The target is a dinitrogenase iron-molybdenum cofactor biosynthesis domain-containing protein from Gammaproteobacteria.

Target sequence: MQVIKEIDDSKMLKIAFATSDRKTVNQHFGSARSFTIYGITESEAHLLMVSEFEDLKQDGNEDKLVIKIELLKDCVAVFCRACGASAVRQLMARNIHPVKVTDGPDDIDTIIHSLQQELKDSPAGWLGKAVKQMQREQQPDRLDFMAEETWDE

Starting minibinder: NIVEILEEIIDFLYRQLRIEINEFDKFMEFFKKEIIEKSKNPEEKKKLKRIYRIIQKIMDEYFKKFFEGINELAELYEELKEEEEEEEQ

Predicted complex (target, then binder):
Amino acid sequence: MQVIKEIDDSKMLKIAFATSDRKTVNQHFGSARSFTIYGITESEAHLLMVSEFEDLKQDGNEDKLVIKIELLKDCVAVFCRACGASAVRQLMARNIHPVKVTDGPDDIDTIIHSLQQELKDSPAGWLGKAVKQMQREQQPDRLDFMAEETWDE
Amino acid sequence: NIVEILEEIIDFLYRQLRIEINEFDKFMEFFKKEIIEKSKNPEEKKKLKRIYRIIQKIMDEYFKKFFEGINELAELYEELKEEEEEEEQ
């Protein structure tokens, strides 16, 4: 595990990418040997960490998958080529959204730019949900924090 | 506005999926700790572990299909959102 920069990332959305070359999303989640984690805001993107898994064998058992997901615990999403059923379950349980990269751009810088444009405009879906969650966590002392968000139609 | 409605449906379905996963994980933890680990009969314990693995496999496949189905709605959402933005020019 390598920490690339020492910055205050507490107000950044953390996005993981399954990559072997730090430039493209070219790995399946379960067999990925490396994840690159970026912290992003509307205008900034910082490479925070590169996590490497130097296992002698990648057999996809649940114990190894738990270790990968624990390393991504602060991330709101992980971009990968594919994600197996057990990984989907465990990631969703931790509120980490698996994003499958298939037909669109797989370049990490391009993906980050797209996310930043959505943040500037009107973030929706998993990104919008992540923004709302981060905003709530930054205001923990309000009394209406206890009246927390209810399901609305 | 259909785009806003679709966004709410997608959010609802992701939330429901996460709830079901968490309840399933609680059930499987209970089954492991209170039923499998407390079994004193080795042959019975082996059968219970097989049941555990079968249930896990079934539900993992279900959760993945549920997730993939929501992703299809999310793709439609992006298409309709782009159409709406072009029409507002």

All structures and binding outcomes described here were predicted by computer rather than measured.

Trial 1 made the swaps I21W and N71Y in the binder. I21, on the first helix, had packed against the target's R89, M92 and A93, while N71, on the second, grazed its H97. The variant was predicted to bind far worse and could not be placed with confidence. Tryptophan may have been too bulky against the target's helix, though the tyrosine could also have contributed. The starting design remained the running best.

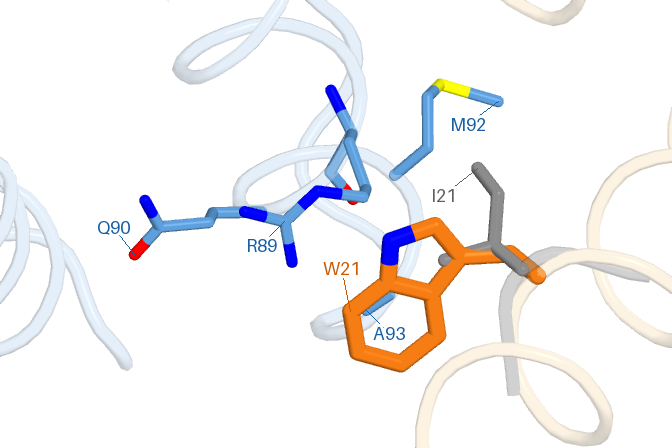
I21W, overlaid on the starting pose, beside the target's R89, M92 and A93, with the old side chain gray, the new one orange and target residues blue. Each close-up shows one of several predicted models, with close polar atoms joined by dashes; only those that persist from model to model count as bonds in the text.

Trial 2 combined I19K, K64L and E78K. I19 had no steady target contact, K64 hydrogen-bonded to the backbone of the target's C83 and rested on its A85, and E78 lay near the target's like-charged E118. The modelled interface improved, and all three swaps entered the running best. L64 gave up the hydrogen bond but packed on the target's A85 and V88, and neither new lysine made steady contact. A better hydrophobic fit, relief of charge repulsion, or both could explain the gain.

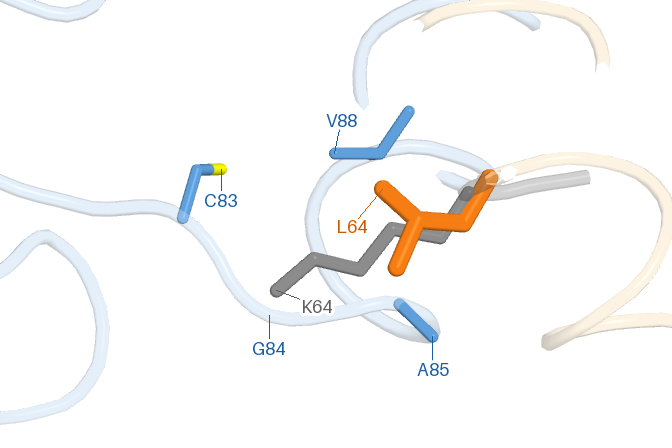
K64L beside the target's C83, A85 and V88.

Trial 3 paired E61F with F67I. E61 had only brushed the target's A85, whereas F67 lay across its V88, M92, H97 and P98. The pair was predicted to weaken binding greatly, and no reliable pose emerged. Isoleucine is hydrophobic too, but probably could not cover this patch as a flat ring did.

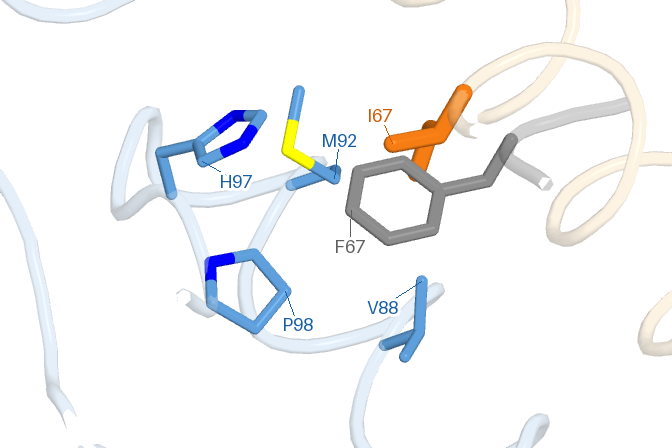
F67I with the target's V88, M92, H97 and P98.

In trial 4 the swaps were I21V, E61S and F63I. I21 and F63 had both leaned on the target's R89, I21 also met its A93, and E61 skimmed its A85. The result was a much poorer predicted binder with no settled placement. Arginine's long stem offers a surface for nonpolar packing, and the smaller side chains may have left it poorly supported.

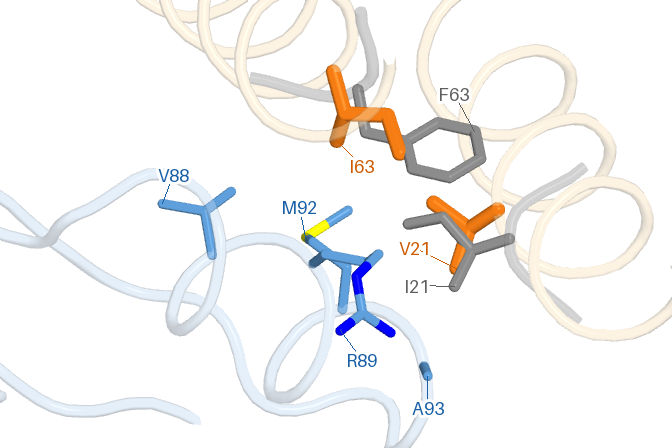
I21V and F63I near the target's V88, R89, M92 and A93.

Trial 5 brought together E7V, R15Q and F67I. E7 had barely reached the target's A124, R15 had no lasting contact, and F67 covered the patch around the target's V88 and P98. The modelled interface deteriorated sharply, leaving the pose uncertain. A second large loss with different companion swaps cast suspicion on F67I, without isolating it.

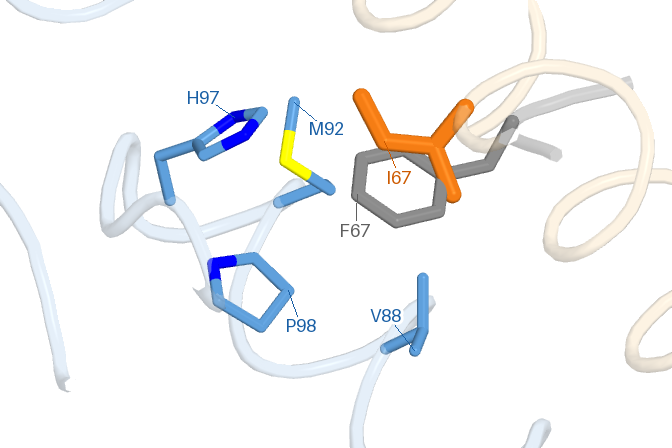
F67I facing the target's V88, M92, H97 and P98.

Trial 6 tested Y14L and F67W. Both original rings had touched the target's M92 and H97, with F67 also on its V88 and P98. This design was predicted to bind worse. L14 packed instead on the target's G125 and W126. W67 kept V88 and P98, reached the target's C83 and K100, and hydrogen-bonded to the P98 backbone, but left M92 and H97. Elsewhere, the binder's K81 lost its hydrogen bond to the backbone of the target's S122. The new contacts apparently did not repay those surrendered.

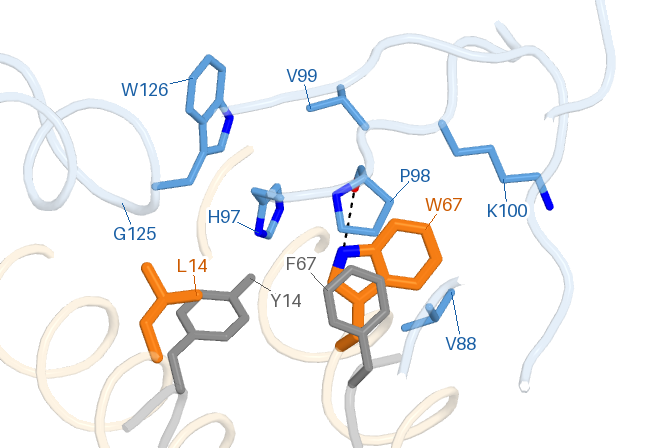
F67W and Y14L among the target's V88, H97, P98, K100, G125 and W126.

Trial 7 introduced E7D, at the fringe by the target's A124, and F67H, at the ring spanning the target's V88, M92, H97 and P98. Together they were predicted to weaken binding. D7 formed a salt bridge with the target's K132, but H67 missed H97, and the binder's K81 again lost its hydrogen bond. A smaller, more polar ring plausibly suited this largely nonpolar patch less well.

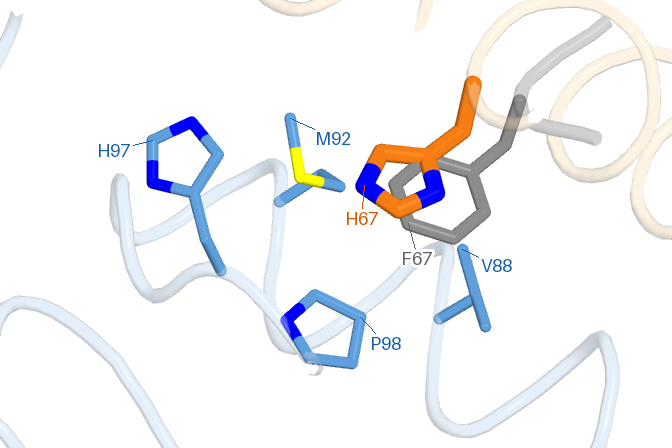
F67H next to the target's V88, M92, H97 and P98.

Trial 8 made the neighboring swaps D60F and E61D. D60 had formed a salt bridge with the target's R89 and packed on its A85 and S86, while E61 scarcely met A85. The variant was predicted to bind much worse and had no dependable pose. Removing the arginine's acidic partner seemed the likelier cause.

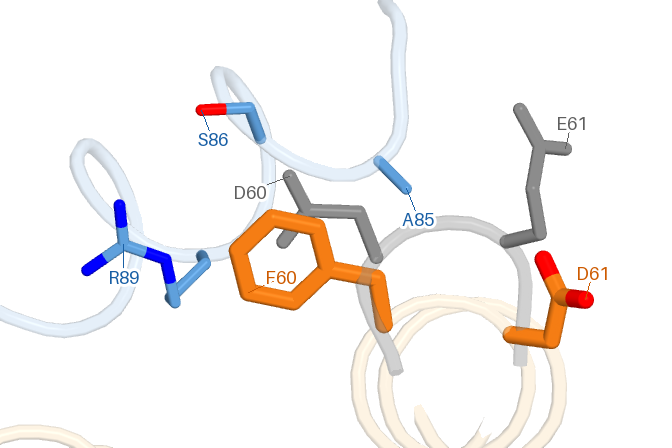
D60F and E61D by the target's A85, S86 and R89.

Trial 9 combined R18L, D25E and F63E. R18 had lightly touched the target's M92, A93 and N95, D25 made a salt bridge with its R89, and F63 packed against that same arginine. The modelled interface deteriorated severely, with no trustworthy placement. Despite the added acid, losing the ring and lengthening the side chain at 25 may have disturbed the fit around R89.

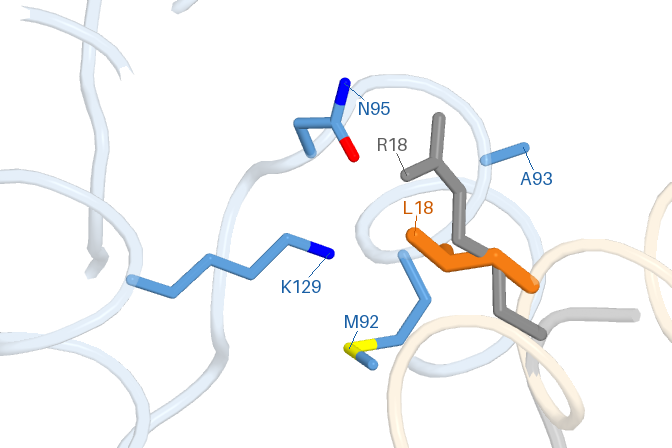
R18L near the target's M92, A93 and N95.

Trial 10 tried L17F and R18Y. Both old residues had grazed the target's M92, and R18 also its A93 and N95. The outcome was a poorer predicted binder. Both new rings packed on M92, so the contacts did not readily explain the loss.

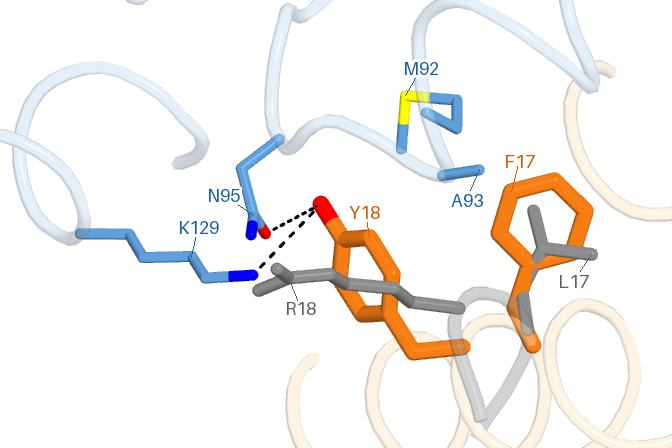
R18Y and L17F around the target's M92, A93 and N95.

Trial 11 joined D60K, F67L and K81A. These positions had supplied, respectively, a salt bridge to the target's R89, packing on its V88 to P98 patch, and a hydrogen bond to its S122 backbone. The swaps were predicted to weaken binding drastically, and the pose became unreliable. Lysine would be expected to repel R89, although the missing ring and hydrogen bond were also plausible causes.

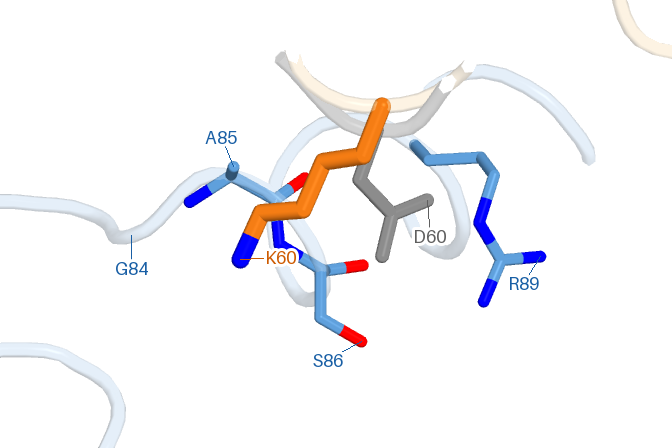
D60K, overlaid on the running best's pose, with the target's A85, S86 and R89.

Trial 12 comprised D11N, R18K and F67Y. D11 had brushed the target's K129, R18 skirted its M92, A93 and N95, and F67 occupied the patch that included its H97. The design was predicted to bind worse. N11 grazed the target's K132, K18 hydrogen-bonded to N95, and Y67 to the backbone of the target's P98. However, Y67 no longer packed on H97, and the binder's K81 lost its hydrogen bond. The same losses had accompanied tryptophan and histidine, suggesting that phenylalanine seated the helix best.

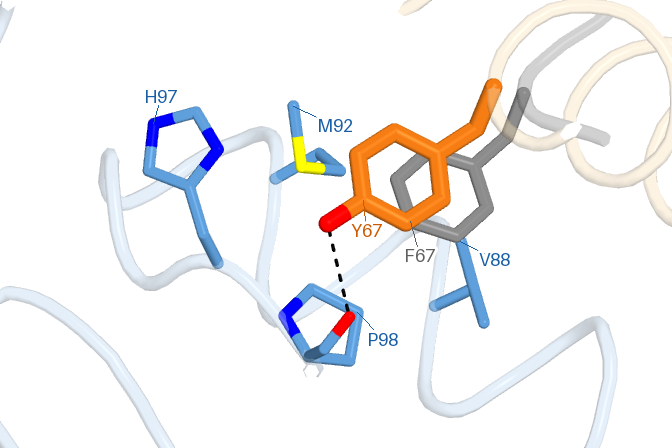
F67Y against the target's V88, M92, H97 and P98.

Trial 13 applied R18M, D60E and F67D. R18 had lain loosely by the target's A93 and N95, D60 paired with its R89, and F67 rested on its V88 and M92. A far poorer predicted binder resulted, without a credible pose. Placing a charge on the nonpolar patch was probably costly, and like the other variants without a ring at 67, this one could not be positioned.

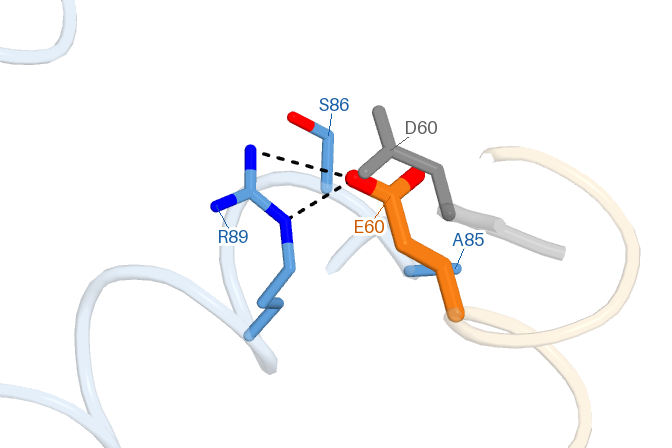
D60E alongside the target's A85, S86 and R89.

Trial 14 paired D60E with L64Q. D60 had bridged to the target's R89, and L64 packed on its A85 and V88. The modelled interface deteriorated. E60 kept the salt bridge, while Q64 hydrogen-bonded to the target's C83 backbone and lost V88, much like the original lysine. This suggested that nonpolar packing was worth more here than the hydrogen bond, though the longer acid may have shared the cost.

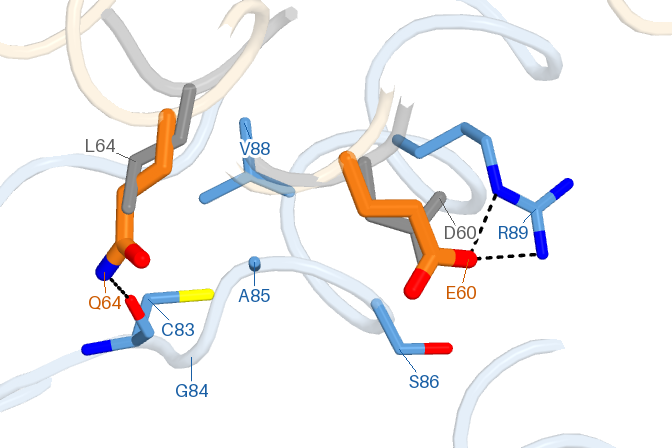
D60E and L64Q with the target's C83, A85, S86, V88 and R89.

Trial 15 made the swaps Q16L, N22L and R50K. Only N22 had reached the target, just touching its A93. The variant was predicted to bind better and became the running best, with all three retained. L22 packed on A93, and the binder's R18 now packed there too and hydrogen-bonded to its backbone. L16 and K50 made no steady contact, so a snugger fit around the alanine was the most direct explanation.

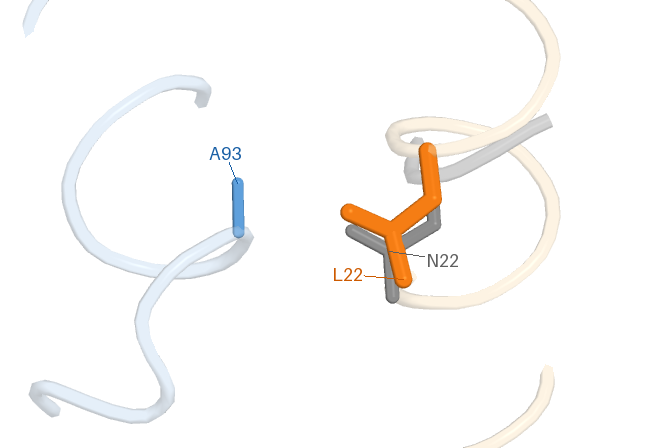
N22L beside the target's A93.

Trial 16 combined L76F and Y77N. L76 had no regular target contact, whereas Y77 packed on the target's A124. The swaps were predicted to strengthen binding, and both were kept. Neither new residue steadily touched the target, but the binder's E7 now packed on A124 and hydrogen-bonded to the backbone of the target's G125. Removing the tyrosine may have let this loop settle against the first helix.

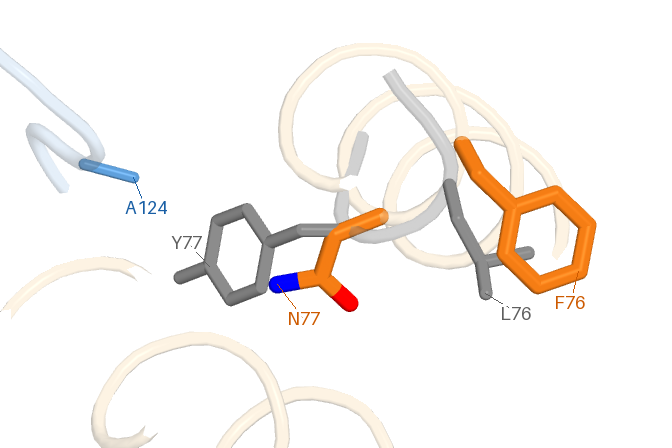
Y77N and L76F shown with the target's A124.

That design was the best overall, a far better predicted binder than the start, with a confidently modelled interface. It carried Q16L, I19K, N22L, R50K, K64L, L76F, Y77N and E78K.

Final sequence: NIVEILEEIIDFLYRLLRKEILEFDKFMEFFKKEIIEKSKNPEEKKKLKKIYRIIQKIMDEYFLKFFEGINELAEFNKELKEEEEEEEQ

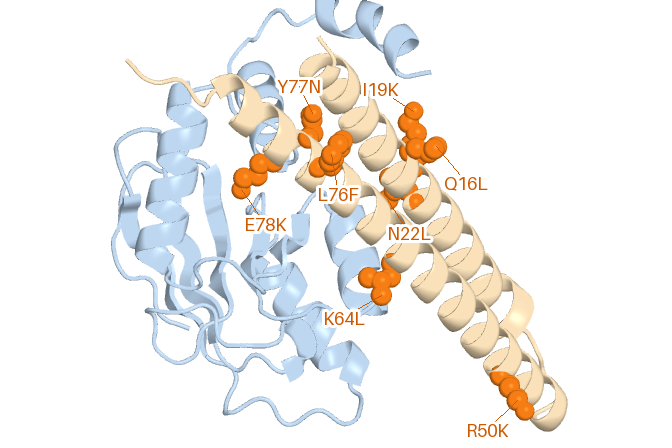
The final complex, with the target pale blue, the binder pale orange and side chains that differ from the start as orange spheres.

The predictions favored a binder that surrounds the target's R89 with the acids D25 and D60 and the nonpolar I21, F24 and F63. They favored phenylalanine at 67 over the target's V88, M92, H97 and P98, with the binder's Y14 also on H97. Leucine suited position 64, against the target's A85 and V88, and position 22, against its A93. At the edges, the binder's E7, R18 and K81 supplied hydrogen bonds to the target's backbone. Swaps were always tested in groups, so individual preferences remain inferences, but the predictions argued against losing the ring at 63 or 67, removing the acid at 60, resizing 21, or placing an acid near the target's E118.